Side-chain replacements in a nanobody designed against a Treponema denticola protein

The target was the TRAM domain-containing protein from Treponema denticola.

Target sequence: MTELKGLLENKPCFIVLEKPQLIFSIIQQDGEKIKVKYSGSKAKELKDKLKGSYVKIYGRYISDKIFIAENIVKL

Starting nanobody, numbered sequentially along the chain: EVQLVESGGGLVQAGGSLRLFCAASGFDSSGLVAAWLRQAPGKRREWVALITSGDSPEYADSVKDRFTISRDNAKNTVSLQMNSLKPEDTAIYFCARYNREGDLLWGQGTQVTVSS

In silico complex, binder last:
Amino acid sequence: MTELKGLLENKPCFIVLEKPQLIFSIIQQDGEKIKVKYSGSKAKELKDKLKGSYVKIYGRYISDKIFIAENIVKL
Amino acid sequence: EVQLVESGGGLVQAGGSLRLFCAASGFDSSGLVAAWLRQAPGKRREWVALITSGDSPEYADSVKDRFTISRDNAKNTVSLQMNSLKPEDTAIYFCARYNREGDLLWGQGTQVTVSS
Repeated sequence: MTELKGLLENKPCFIVLEKPQLIFSIIQQDGEKIKVKYSGSKAKELKDKLKGSYVKIYGRYISDKIFIAENIVKL
Repeated sequence: EVQLVESGGGLVQAGGSLRLFCAASGFDSSGLVAAWLRQAPGKRREWVALITSGDSPEYADSVKDRFTISRDNAKNTVSLQMNSLKPEDTAIYFCARYNREGDLLWGQGTQVTVSS
């Protein structure tokens, strides 16, 4: 498990493909932009709650710019 | 009309101080994060200070204890007190705010130049 922190760059997008997902991007302190995908049971609920937030995210990278979230904490 | 204007930049010698101001009009940013970011020539725009929806400040390690972010909700302003300035603080400084829709907004920026 790796920790990721940042400011939301855009509005979270809720989509349903094979399973429900919440997709958004964050800006880390150094300006690096990371795409985050979250498929947890709260995905639809979080769509509106995360707007304009600073967040801490626990999960893992699947590439150097894409992070799979397992838990999201609004700071 | 939606406006977000940064001001207070200028030329200052190392060790000096500046106070930046961010004035917003035409949109509601209540209860959302506000941040100061900076962009030095040839570098990515990085955040240096932010204040959470709970009014808790957080700073980049490089500016901690030298910069202080504050917010005046009555005046809809956010400010950044910058003390003990160093040449590496030279950058264009942007104030970032969110509207109620979750869009991240910032202005044209204000130049801070710190000479040695």

Every structure and outcome here reflects a computed prediction of the interface rather than a laboratory measurement.

The first variant, E101D in CDR3, left predicted binding essentially unchanged, so the starting design remained the parent sequence. Glu101 had only grazed the target's Lys11 and Lys51, and Asp101 did the same. Shortening the side chain while keeping its charge probably mattered little so near the edge of the interface.

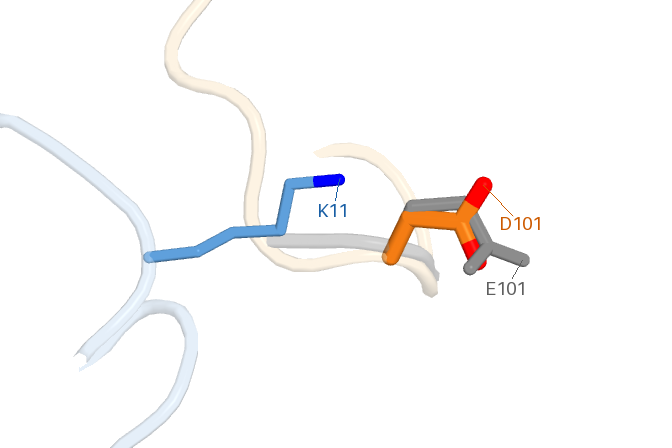
E101D is shown near the target's Lys11, with the old side chain in gray, the new one in orange and the target in blue. Dashes in these pictures mark polar contacts in a single prediction; the text follows the consensus of the predictions, so the two can differ.

S53R/E58G/Y98F was predicted to impair binding severely and was discarded. No reliable binding arrangement emerged. In CDR2, Ser53 had been peripheral, but Glu58 had formed a salt bridge with the target's Lys5 and a hydrogen bond with its Tyr54. In CDR3, Tyr98 had hydrogen-bonded to the backbone of target Leu8. Glycine has no carboxylate and phenylalanine no hydroxyl, so either loss could have contributed.

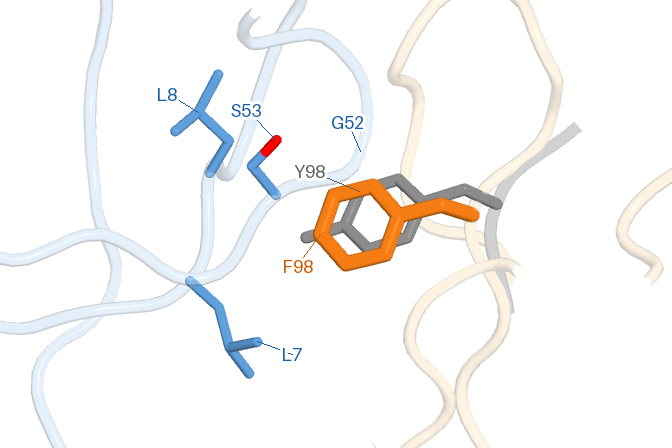
Y98F is shown with target Leu7, Leu8, Gly52 and Ser53, with the variant superimposed on the parent's pose.

The CDR1 replacement V33N gave a poorer predicted binder and was not kept. Val33 had rested against the target's Ser53 and Tyr54 while its backbone hydrogen-bonded to that of Gly52. Asn33 still bonded to the Gly52 backbone but lost the packing. Elsewhere, the nanobody's Thr52 parted from target Leu75, and its Tyr98 stopped packing against Leu8. A polar amide seemed a poor substitute for a hydrophobic group here.

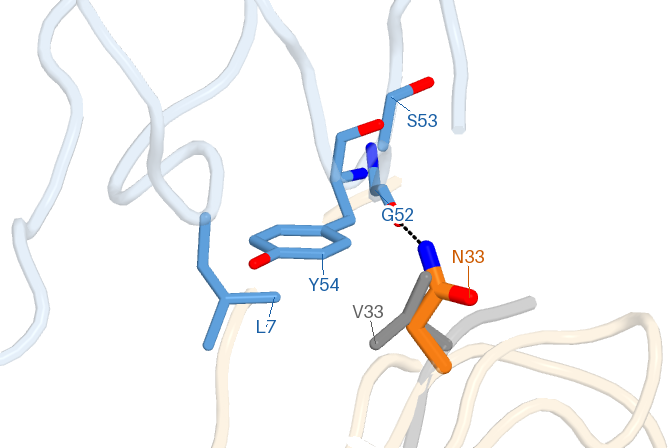
V33N is shown beside target Leu7, Gly52, Ser53 and Tyr54.

L50I, in CDR2, was predicted to boost binding and became the parent sequence. Both leucine and isoleucine lay against the target's Leu7 and Tyr54, so the contacts alone did not explain the gain. Isoleucine branches closer to the backbone and may have fitted this hydrophobic patch more snugly.

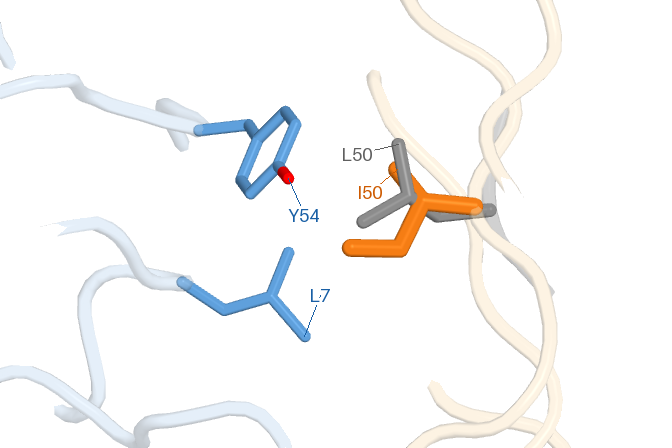
L50I is shown with target Leu7 and Tyr54.

G102R in CDR3 was predicted to diminish binding and was dropped. Gly102 had sat at the fringe of the target's Lys11, Lys51 and Gly52, whereas Arg102 pressed against Lys51 and Gly52. In the framework, Glu46 gained a hydrogen bond to target Gln29, but Trp47 lost its hold on Leu7. A bulky positive side chain beside the target's lysines may have cost more than the added contact was worth.

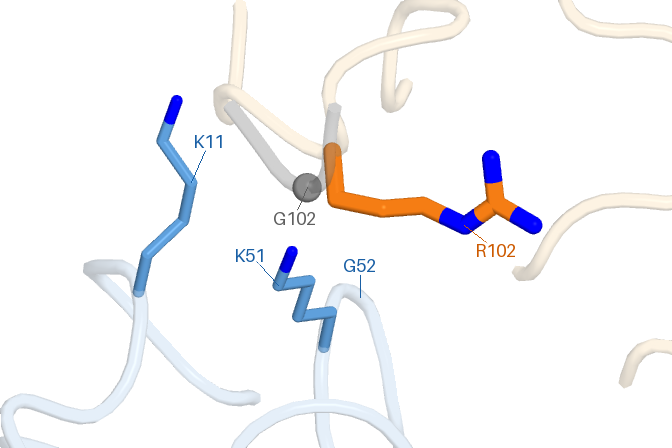
G102R is shown near target Lys11, Lys51 and Gly52.

The variant I50R was a far poorer predicted binder, and isoleucine stayed. Where Ile50 had nestled against the target's Leu7 and Tyr54, arginine left the nanobody without a dependable modelled position. Burying a long, charged side chain against a hydrophobic surface is costly, which probably explained the result.

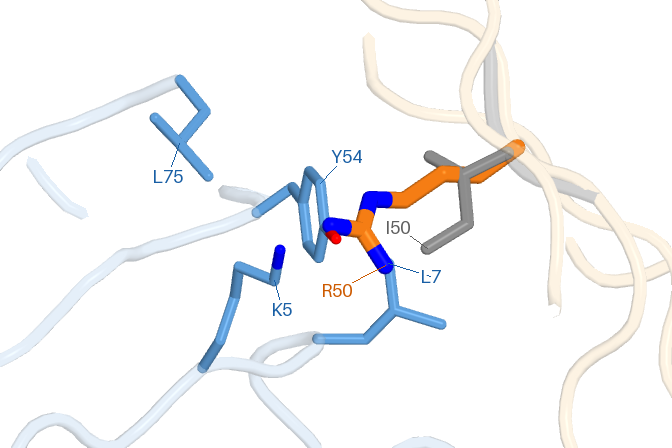
I50R is shown among target Lys5, Leu7, Tyr54 and Leu75, with the variant overlaid on the parent's pose.

Y98E/G102A/D103S, all in CDR3, was predicted to diminish binding sharply and was set aside. The modelled complex became uncertain. The variant removed the Tyr98 ring, which had packed against the target's Leu8 and Gly52, and the Asp103 carboxylate, which had paired with its Lys11. It also added a methyl group at position 102. The harm could not be assigned to any one replacement.

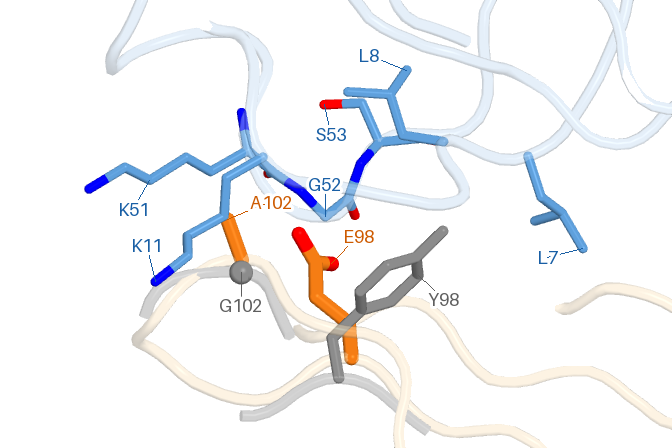
Y98E and G102A are shown on the parent's pose, with target Leu7, Leu8, Lys11, Lys51, Gly52 and Ser53.

L104N, also in CDR3, was predicted to impair binding greatly, and the parent sequence was retained. Leu104 had made only glancing contact with the target's Leu8, Glu9 and Ile27, yet with asparagine no convincing complex was found. Such light contacts did not account for so large an effect. The leucine may have supported the loop's shape or sheltered a nonpolar edge of the interface.

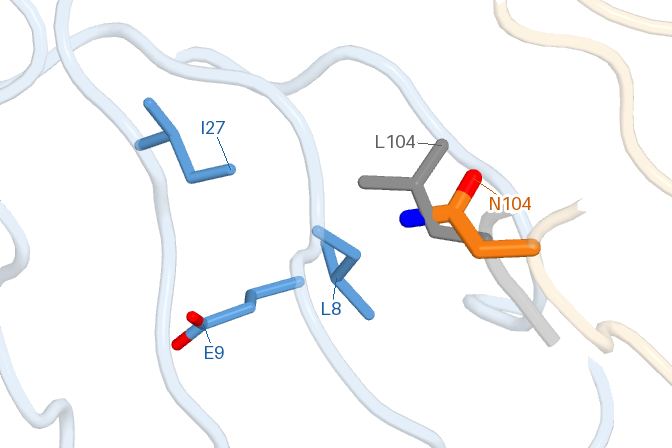
L104N is shown near target Leu8, Glu9 and Ile27.

With L32R/V33L/E58D, predicted binding stayed about level, and the variant was not adopted. In CDR1, neither residue at position 32 engaged the target consistently, while Leu33 reached the target's Leu7 in addition to Tyr54. In CDR2, Asp58 preserved the glutamate's bonds to Lys5 and Tyr54. Elsewhere, the nanobody gained hydrogen bonds to target Gln29 and Lys51, but Asp103 lost its salt bridge to Lys11, and Thr52 shifted from Leu75 to Tyr54. Gains and losses may have cancelled out.

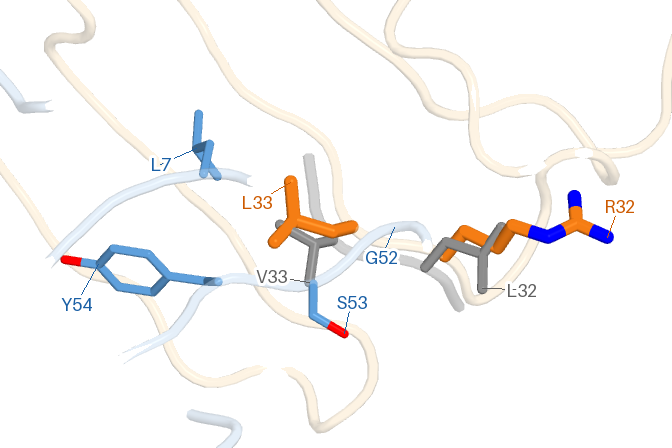
V33L and L32R are shown with target Leu7, Gly52, Ser53 and Tyr54.

E58Q made the nanobody a poorer predicted binder and was rejected. Gln58 still leaned on the target's Tyr54, but the hydrogen bond to that residue and the salt bridge to Lys5 were gone. The nanobody's Val33 also left Tyr54, and its Arg44 lost a hydrogen bond to the Asp30 backbone, although Glu46 gained one to Gln29. Because glutamine is nearly the size of glutamate but neutral, the result pointed to a need for negative charge.

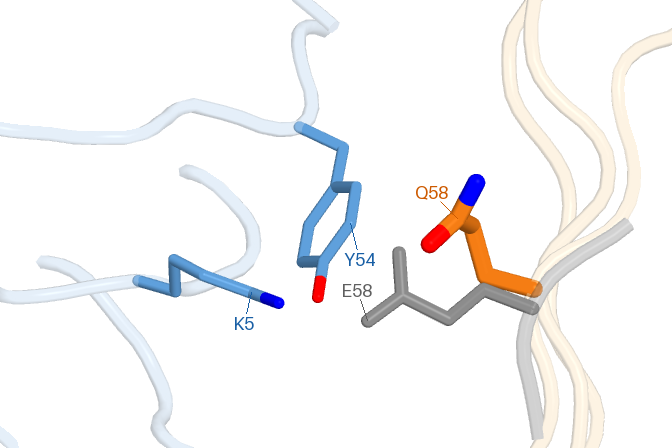
E58Q is shown with target Lys5 and Tyr54.

A35S/I50D/L104F was predicted to diminish binding drastically and was not carried forward. It had no trustworthy placement on the target. Ala35 in CDR1 and Leu104 in CDR3 had only brushed the target, whereas Ile50 had packed against its Leu7 and Tyr54. Given the I50R result, a charge on that patch was a likely cause, although the other replacements could also have done harm.

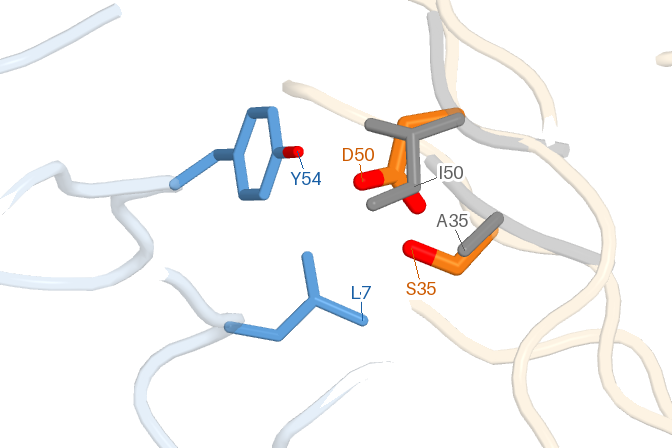
I50D and A35S are shown beside target Leu7 and Tyr54, with the variant placed on the parent's pose.

G31N/L32R/E58D was predicted to improve binding and took over as the parent sequence. In CDR1, Gly31 had made no lasting contact, but Asn31 hydrogen-bonded to the backbone of target Gly52. Arg32 still had no stable partner, and Asp58 kept the interactions with Lys5 and Tyr54. The framework added hydrogen bonds from Glu46 to target Gln29 and from Trp47 to the Ile27 backbone, and Trp47 also packed against Gln28. These gains came with the loss of the Asp103 salt bridge and of Val33's packing on Tyr54. Since L32R/E58D had been neutral alongside V33L, Asn31 was a plausible contributor, but it was never tested alone.

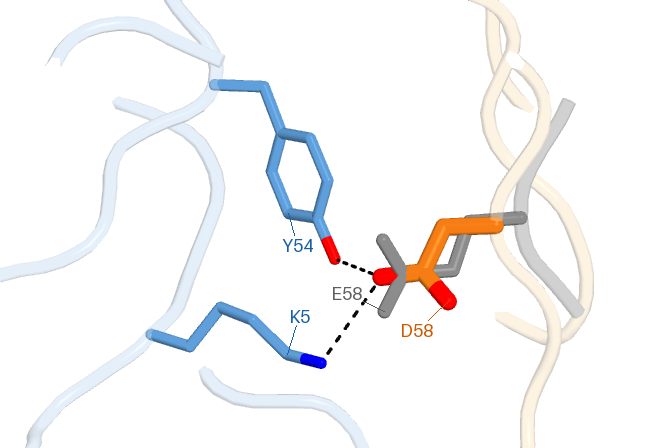
E58D is shown with target Lys5 and Tyr54.

T52V/Y98I/E101L yielded a much poorer predicted binder and was discarded. In CDR2, Val52 touched the target's Tyr54 instead of Leu75, while Leu101 in CDR3 remained peripheral. Tyr98 had been hydrogen-bonding to the backbone of target Leu8 and Ser53 and packing against Leu8 and Gly52, but Ile98 kept only the Gly52 contact. Leu104 gained packing against target Glu9, yet Glu46 and Trp47 lost their recent hydrogen bonds, and Trp47 drew away from Leu7. Losing the tyrosine was a reasonable suspect, though not an isolated one.

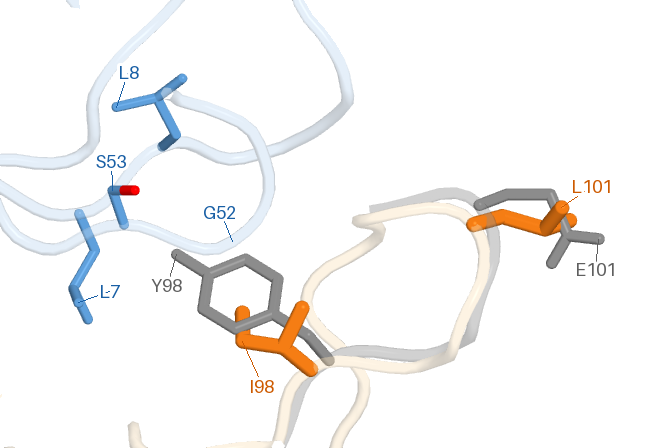
Y98I and E101L are shown with target Leu7, Leu8, Gly52 and Ser53.

The CDR3 variant Y98H/G102S/L104Y was predicted to impair binding heavily, leaving the parent sequence in place. No well-defined complex was obtained. Histidine is shorter than tyrosine and may not have reached the same backbone partners, while serine added bulk where Gly102 had skirted the target. In this parent, Leu104 packed against the target's Leu7 and made a backbone hydrogen bond with Glu9, an arrangement that a larger ring could have disturbed.

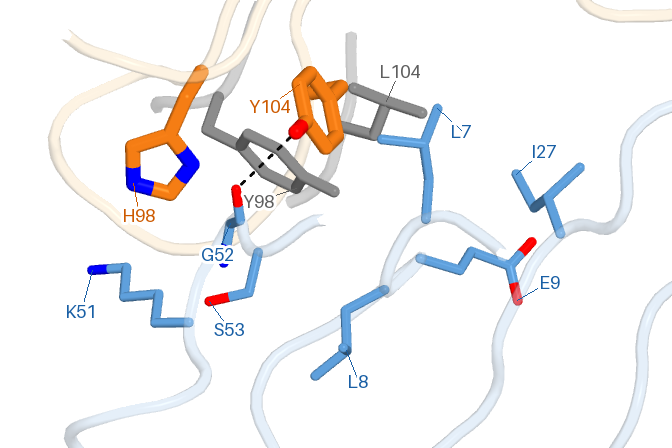
L104Y and Y98H are shown among target Leu7, Leu8, Glu9, Ile27, Lys51, Gly52 and Ser53.

E101W made no appreciable difference to predicted binding and was not retained. Like the glutamate, Trp101 scarcely met the target's Lys11 and Lys51. That both a small acid and a large aromatic ring were tolerated suggested that this CDR3 side chain faced mostly solvent.

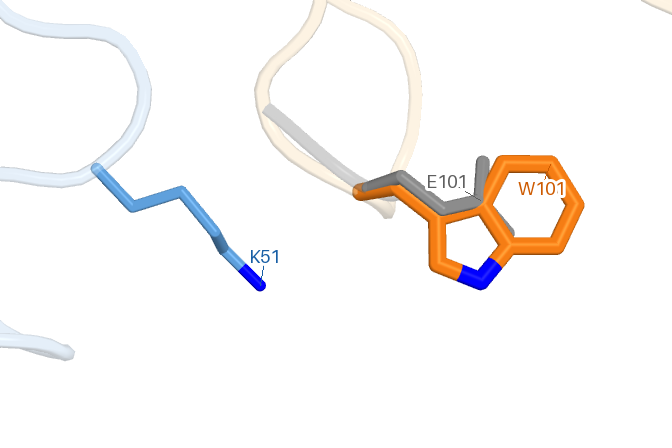
E101W is shown near target Lys51.

V33L/S53P/P57L was predicted to boost binding and became the parent sequence. Val33 had by now only skimmed the target's Leu7 and Gly52, whereas the longer Leu33 packed against Leu7 and Tyr54. The nanobody's CDR2 positions 53 and 57 had no consistent target contact before or after, though exchanging prolines could have altered the loop's shape. Better hydrophobic filling was the most visible explanation, but V33L had appeared earlier in a neutral combination and could not be credited alone.

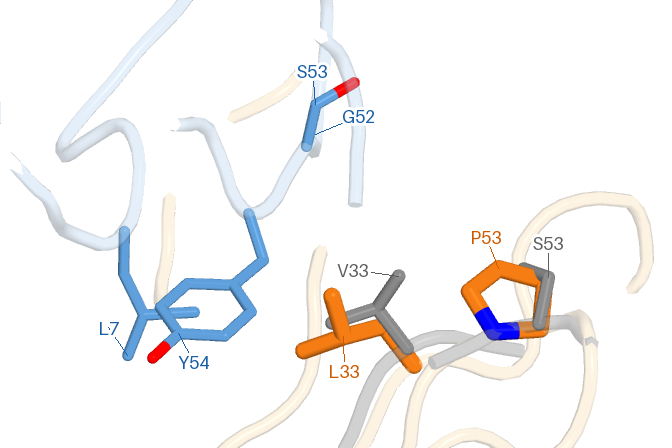
V33L and S53P are shown with target Leu7, Gly52, Ser53 and Tyr54.

This variant was the best overall. It carried G31N/L32R/V33L/L50I/S53P/P57L/E58D, had a confidently modelled interface and was a far better predicted binder than the starting design.

Final sequence: EVQLVESGGGLVQAGGSLRLFCAASGFDSSNRLAAWLRQAPGKRREWVAIITPGDSLDYADSVKDRFTISRDNAKNTVSLQMNSLKPEDTAIYFCARYNREGDLLWGQGTQVTVSS

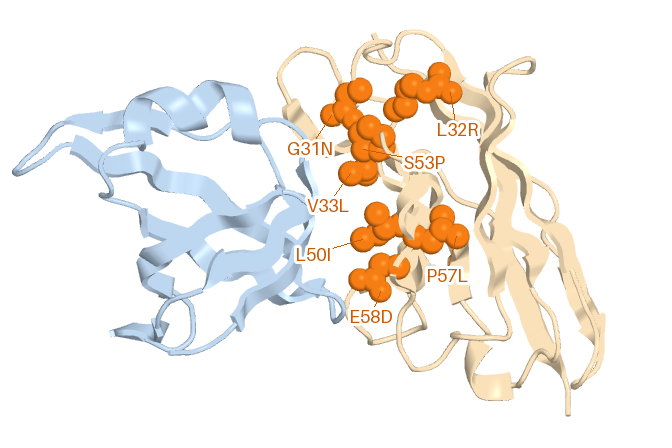
The final complex is shown with the target in pale blue, the nanobody in pale orange and the side chains that differ from the start as orange spheres.

Overall, the predictions favored hydrophobic cover for the target's Leu7 and Tyr54, supplied by the nanobody's Leu33, Trp47 and Ile50, with Leu104 also reaching Leu7. Beside this patch, they favored an acidic side chain at position 58 to pair with target Lys5 and hydrogen-bond to Tyr54. Tyrosine appeared to suit position 98, where it both packed and bonded to the target's Leu8 backbone. Every variant lacking it fared much worse, although each had other replacements too.

The favored design also met the target's exposed backbone, with Asn31 bonding to Gly52, Arg100 to Lys51 and Leu104 to Glu9. Its framework residues Arg44, Glu46, Trp47 and Ala60 held the target's stretch from Ile27 to Glu32 through hydrogen bonds, packing and a salt bridge, though none of them was varied. Position 101 tolerated very different side chains without predicted gain. The predictions argued against a charge at position 50, a polar amide at 33 or 104, a neutral amide at 58, and a bulky positive residue at 102 beside the target's lysines.